Side-chain changes in a nanobody designed against a DUF1934 domain-containing protein

The target was a DUF1934 domain-containing protein from an Oscillospiraceae bacterium.

Target sequence: MSKKEAVISIKGTQFVDEQSDATELSVVGTLKKTDKGFVIEYDDYESVTGGKTVIALGDGALLMTRYGDITTEMYFKEGERSNSEYSTPYGNMTVGIYTVQLAYAEGENAVTVLLEYNIDFNSGFAARNILEISVNIKN

Starting nanobody, numbered sequentially along the chain: QVQLVESGGGLVQSGDSLRLSCTASGRISIFFGMGWYRQAPGKRRELVADIFGPTNTNYADSVKGRFTISRDNTKDTVYLQMNSLKPEDTAVYYCNALRLQYSALYWGKGTQVTVSS

The two are predicted to dock like this:
Amino acid sequence: MSKKEAVISIKGTQFVDEQSDATELSVVGTLKKTDKGFVIEYDDYESVTGGKTVIALGDGALLMTRYGDITTEMYFKEGERSNSEYSTPYGNMTVGIYTVQLAYAEGENAVTVLLEYNIDFNSGFAARNILEISVNIKN
Amino acid sequence: QVQLVESGGGLVQSGDSLRLSCTASGRISIFFGMGWYRQAPGKRRELVADIFGPTNTNYADSVKGRFTISRDNTKDTVYLQMNSLKPEDTAVYYCNALRLQYSALYWGKGTQVTVSS
């Protein structure tokens, strides 16, 4: 299946300590169905440097890759811990990720994704995150 | 929507000190890291200092020993204390913040620092 233009809506909720913060973005990007799942691509909503985001979902796993001034890969598979590497101008950093839940639903012209994960760096930074992704093919 | 607003810039003499502040419209605890960059006319934007996690800091070689970055989560503010300023420190100084959830960088609009000889 070729890439189709789509509206991608993402709601993110982050919990740090006793506080929560929710953000939303809506961008035009592409959706491609693959043998085992989906690939979602879009340019960053807001960045002075600009960048591309690729979300690949298949075989019960989600890989999110961002290309820009900060290059990251975050791997998610329900019930698993993984490490994500961030490249910064002054060095690489490894961040821990634990996937609490990864679920998706597929419609004829739509995909929805629910991702809940915990992120940590050493013993100091820790956050729980809920990411809700809605992809709707433009007709 | 998080906005970053810098303050504390101005015109000073060589050898003077300034403290820059970067205040977020929301809680800075949501950011994995925050930093200060600068751009002089005709030059690329360069990292001055950053703070990642609770205690990790990095500094450009040209400012080590003179500049100190710090954050105060109760005030949602990151500071850059700039001591022993030199004309070479003249630039627009930008605050930025990294949100790991989106792998996203947020930028302020900058504050001018001018150091005369």

All structures and all effects on binding described here were computed, not measured.

Against the target, I30R in CDR1 together with L105I in CDR3 made for a worse predicted binder than the starting design. The binder's Ile30 had rested against target Asp21, and its Leu105 against target Ile70. The candidate could not be placed reliably on the target, so neither change could be singled out, and both were dropped.

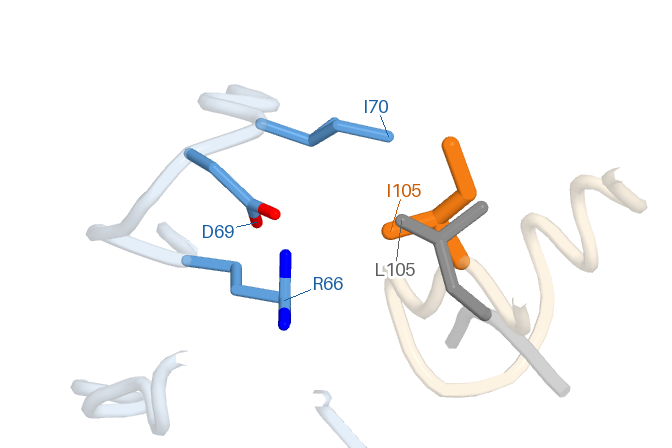
L105I beside target Arg66, Asp69 and Ile70, with the old side chain gray, the new one orange and target residues blue. Throughout, dashed lines are the polar contacts of just the one model drawn; a bond that most other predictions lack is treated as absent in the text.

The next candidate carried Y102M in CDR3, and the computed verdict was neutral. The binder's Tyr102 had hydrogen-bonded to target Thr23 and the backbone of Gly12. Methionine instead made nonpolar contact with target Ile10, Thr23 and Leu25, while the binder's Arg99 took over the hydrogen bonds. These gains may have offset the loss of the tyrosine, and the change was not kept.

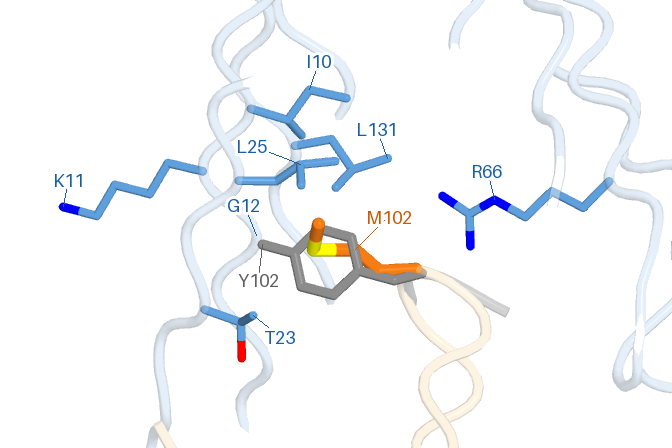
Y102M among target Ile10, Gly12, Thr23 and Leu25.

With F52Y made in CDR2, binding was predicted to be better. The binder's Phe52 had lain against target Met93, and tyrosine kept that contact while also reaching target Tyr90 and Phe121. The added hydroxyl formed no evident hydrogen bond, so the benefit probably came from a fuller fit against this largely aromatic patch. This candidate became the best design so far.

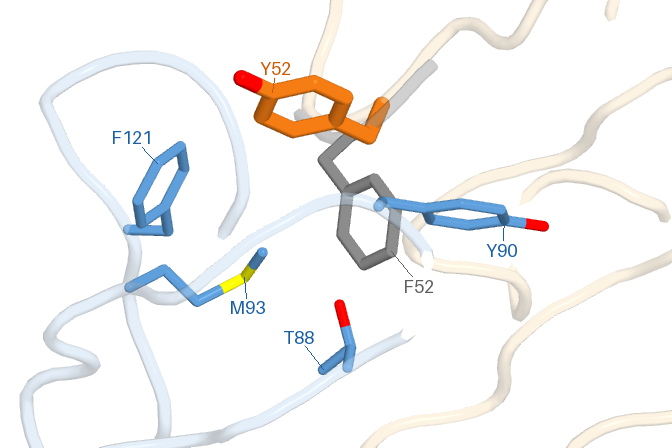
F52Y with target Thr88, Tyr90, Met93 and Phe121.

N96W, at the base of CDR3, made for a far worse predicted binder and was discarded. The binder's Asn96 had hydrogen-bonded to target Tyr90, whereas tryptophan lay against target Ile70 and the nanobody shifted. Binder Gly33 and Tyr52 lost their hold on that same tyrosine, suggesting that the bulky indole disrupted the arrangement around it.

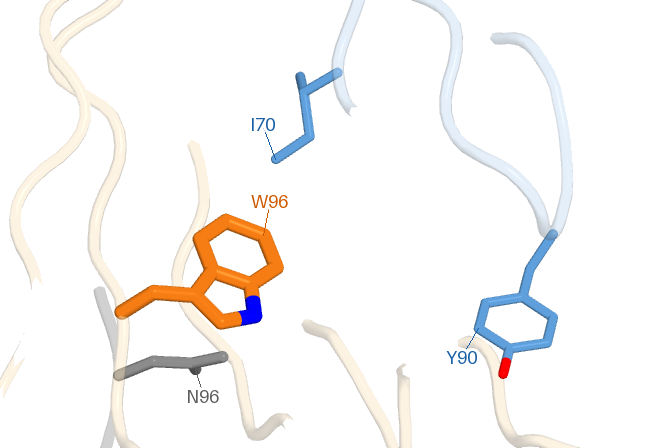
N96W near target Ile70 and Tyr90.

For S103N combined with A104R, both in CDR3, the computed verdict was a large loss. The binder's Ser103 had sat against target Arg66 and Ile70, while its Ala104 only grazed target Glu46 and Ile70. No dependable model of the complex emerged, leaving no new contacts to explain the result, and the pair was set aside.

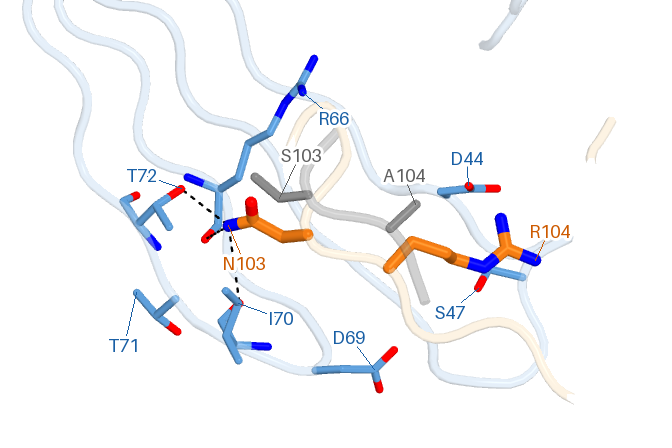
S103N and A104R near target Asp44, Arg66, Ile70 and Thr72.

With M34V made in CDR1, binding was expected to be comparable. Methionine and valine alike only brushed target Tyr90. This side chain usually points into the nanobody core, which may explain why a smaller hydrophobic residue mattered little. Methionine was retained.

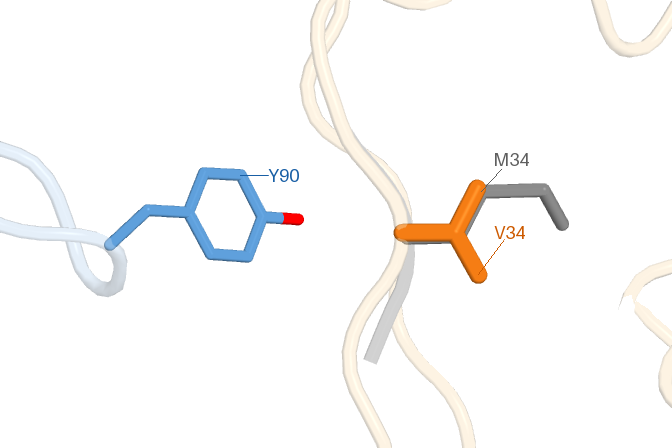
M34V near target Tyr90.

Against the target, L100T in CDR3 made for a worse predicted binder. The binder's Leu100 had nestled among target Tyr86, Val95, Ile119 and Phe125, with a backbone hydrogen bond to Tyr86. Threonine gave these up and rested only on target Phe121. It was probably too short and polar for this hydrophobic pocket, and leucine stayed.

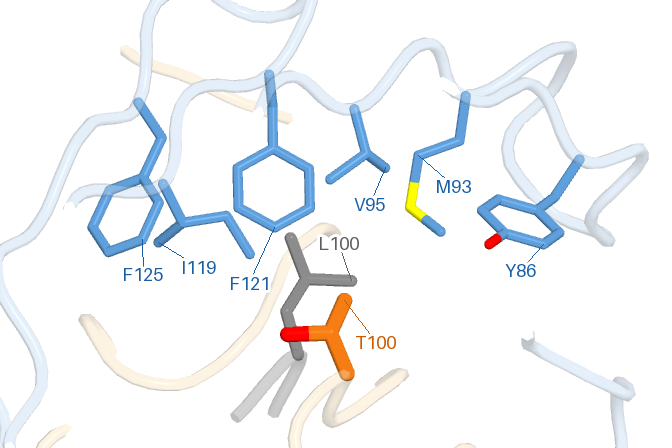
L100T among target Tyr86, Val95, Ile119, Phe121 and Phe125.

The computed verdict on I30S in CDR1 was neutral. Where the binder's Ile30 had leaned on target Asp21, serine hydrogen-bonded to it. A small polar group suits a carboxylate neighbor, but the bond apparently only made up for the lost packing. The change was not adopted.

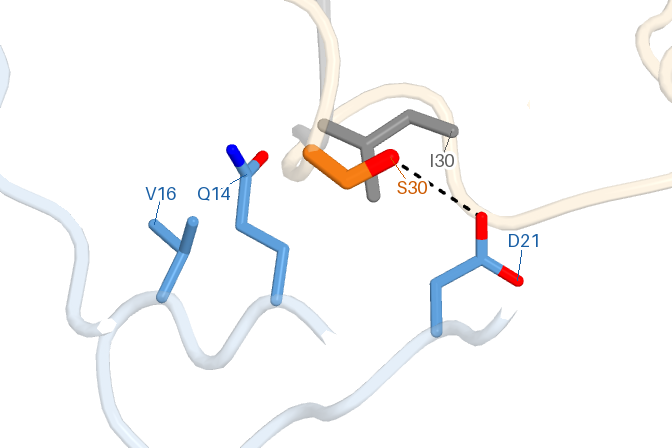
I30S with target Gln14, Val16 and Asp21.

With R99D made in CDR3, binding was predicted to be poorer. The binder's Arg99 had formed a salt bridge with target Asp21, while aspartate found no lasting partner. The nanobody shifted, and its Phe32 and Tyr52 lost contact with target Phe125 and Met93, respectively. Replacing an attractive charge pair with like charges was the probable cause, and arginine was kept.

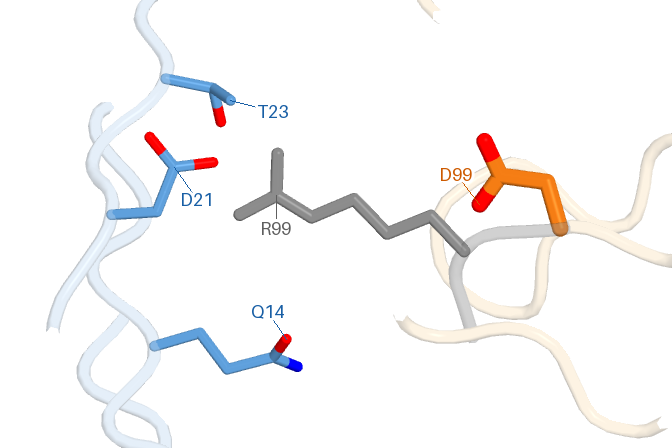
R99D near target Gln14, Asp21 and Thr23.

Y102F together with A104R, both in CDR3, made for a better predicted binder. The binder's Tyr102 had hydrogen-bonded to the backbone of target Gly12 and touched Thr23 and Glu46, whereas phenylalanine settled onto the mostly nonpolar strand surface of target Ile10, Gly12, Thr23 and Leu25. Binder Arg104 formed salt bridges with target Asp44 and Glu46, in an acidic loop that alanine had scarcely reached. Both changes suited their surroundings, but neither was tested alone, so the credit could not be divided. The result did suggest that the earlier loss with S103N and A104R involved Asn103. Both changes entered the best design so far.

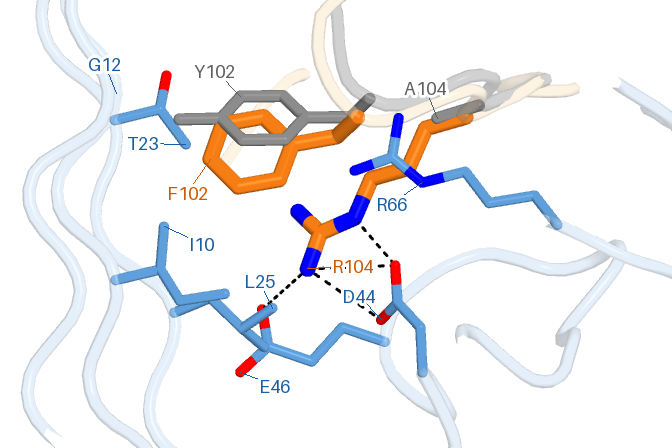
Y102F and A104R with target Ile10, Gly12, Thr23, Leu25, Asp44 and Glu46.

For P54R in CDR2, the computed verdict was a gain. The binder's Pro54 had rested on target Gly124. Arginine preserved that contact and added a salt bridge to target Asp17, so the improvement plausibly came from a long cationic side chain reaching an acid that proline could not. This candidate became the best design so far.

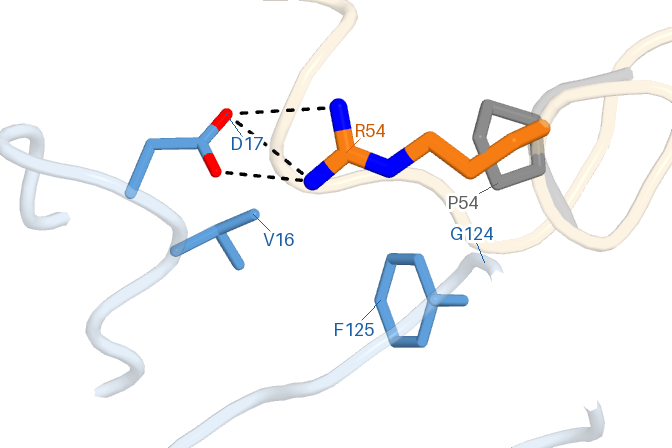
P54R with target Val16, Asp17, Gly124 and Phe125.

With G33E made in CDR1, binding was expected to be far poorer. The backbone of binder Gly33 had hydrogen-bonded to target Tyr90, which glutamate merely skimmed. Hydrogen bonds from binder Met34 to target Tyr90 and from binder Tyr37 to the backbone of target Pro89 also disappeared. There seemed to be no room for a long, charged side chain, and the change was dropped.

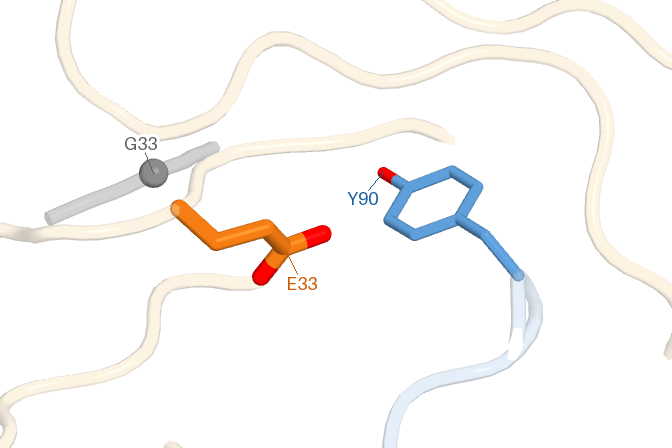
G33E beside target Tyr90.

R99K in CDR3 made for an essentially unchanged predicted binder. Like arginine, lysine formed a salt bridge with target Asp21 and a hydrogen bond with target Thr23, although backbone-mediated bonds at binder Met34 and Gln101 were lost. Taken with R99D, this suggested that positive charge mattered more here than the particular group carrying it. Arginine remained.

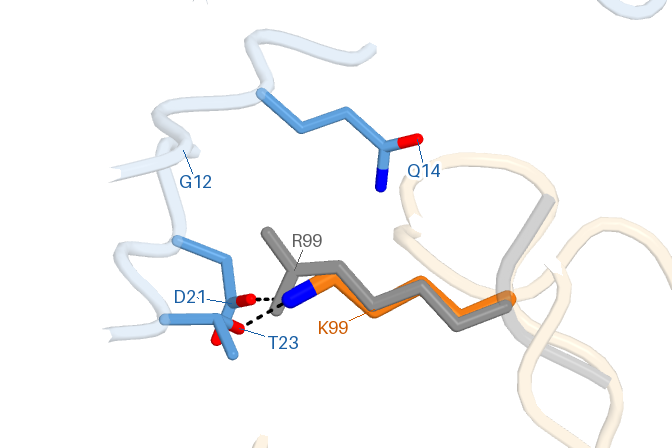
R99K with target Gly12, Gln14, Asp21 and Thr23.

For S29Y paired with G33N, both in CDR1, the computed verdict was a large loss. The binder's Ser29 had made only glancing contacts, while tyrosine lay against target Val16, Gln19 and Asp21 and hydrogen-bonded to the backbone of Ser20. Binder Asn33, however, lacked glycine's bond to target Tyr90, and binder Met34 and Tyr52 also lost their contacts with that residue. The resemblance to G33E pointed to position 33, although the effect of S29Y alone remained unknown. Neither change was kept.

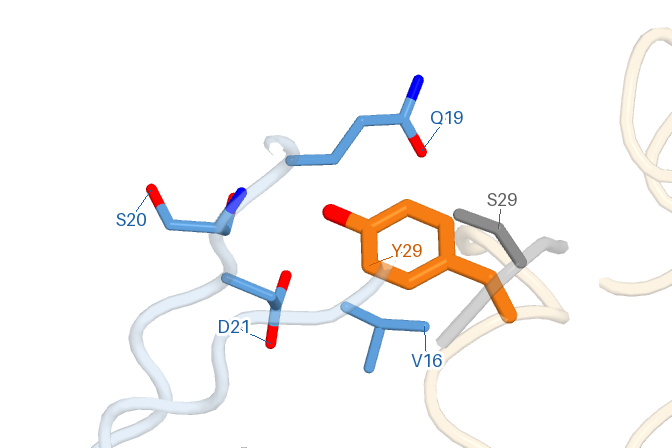
S29Y with target Val16, Gln19, Ser20 and Asp21.

With G33S made in CDR1, binding was predicted to be far poorer. Serine made only marginal contact with target Tyr90, in place of glycine's backbone hydrogen bond, and binder Met34, Tyr37 and Tyr52 lost contacts with target Pro89 or Tyr90. Even a small, uncharged side chain thus appeared to hold this target loop away, and glycine stayed.

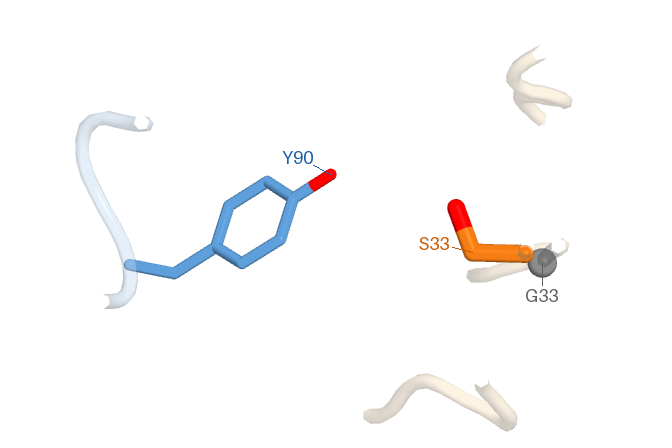
G33S beside target Tyr90.

Against the target, Q101N in CDR3 made for a far worse predicted binder. The binder's Gln101 had fitted against target Gly12, Asn129 and Leu131, hydrogen-bonding to Asn129 and the backbones of Thr13 and Ile130, while its own backbone bonded to target Arg66. Asparagine only grazed target Gln14, Tyr117 and Asn129. Its amide, one methylene shorter, probably could not reach the same partners, and the change was discarded.

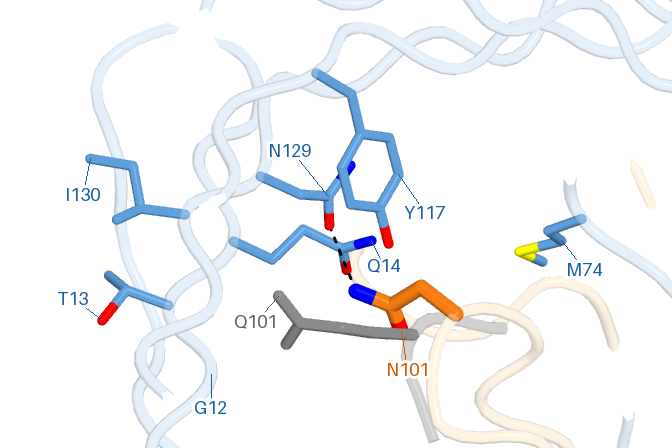
Q101N among target Gly12, Thr13, Gln14, Tyr117, Asn129 and Ile130.

The computed verdict on G33A in CDR1 was a loss. Alanine pressed against target Tyr90 but lacked glycine's backbone hydrogen bond, and binder Tyr52 came away from target Tyr90 and Met93. The penalty was milder than with serine or glutamate, yet even a methyl group seemed to obstruct the close approach. Glycine was retained.

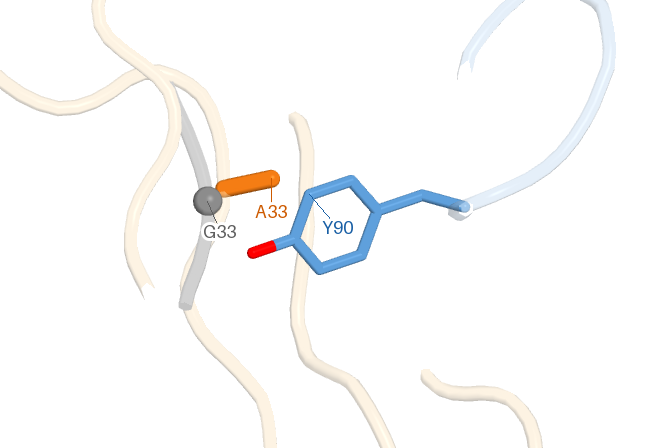
G33A beside target Tyr90.

The best design overall carried F52Y, P54R, Y102F and A104R. Its complex was modelled with confidence, and it was predicted to bind far better than the starting nanobody.

Final sequence: QVQLVESGGGLVQSGDSLRLSCTASGRISIFFGMGWYRQAPGKRRELVADIYGRTNTNYADSVKGRFTISRDNTKDTVYLQMNSLKPEDTAVYYCNALRLQFSRLYWGKGTQVTVSS

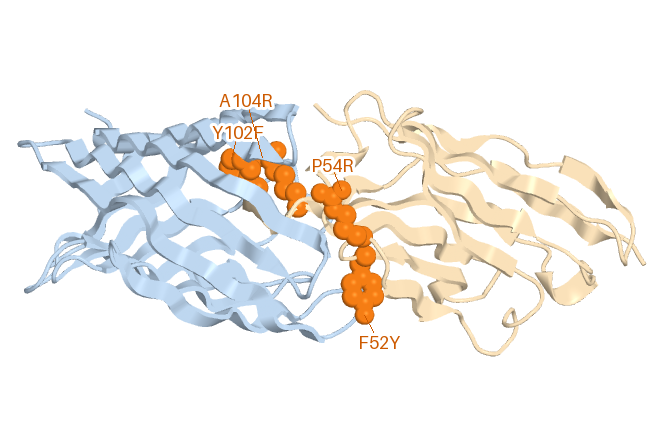
The whole final complex, with the target pale blue, the binder pale orange and the side chains that differ from the start as orange spheres.

Taken together, the predictions favored a binder that closely enclosed target Tyr90, with glycine at position 33, tyrosine at 52 and asparagine at 96. In CDR3 they favored leucine at 100 for the hydrophobic pocket by target Tyr86 and Ile119, and the full reach of glutamine at 101 for hydrogen bonds to the target's strands. They also favored positive charge facing the target's acids, with arginine at 54 for Asp17 and arginine or lysine at 99 for Asp21. Arginine at 104, by target Asp44 and Glu46, was favored as a pair with phenylalanine at 102, over target Ile10 and Leu25. Binder positions 30 and 34 tolerated serine and valine, respectively, without predicted benefit. The predictions argued against any side chain at 33, bulk at 96, negative charge at 99, a small polar residue at 100 and a shorter amide at 101, and, less conclusively, against asparagine at 103 and the pairing of I30R with L105I.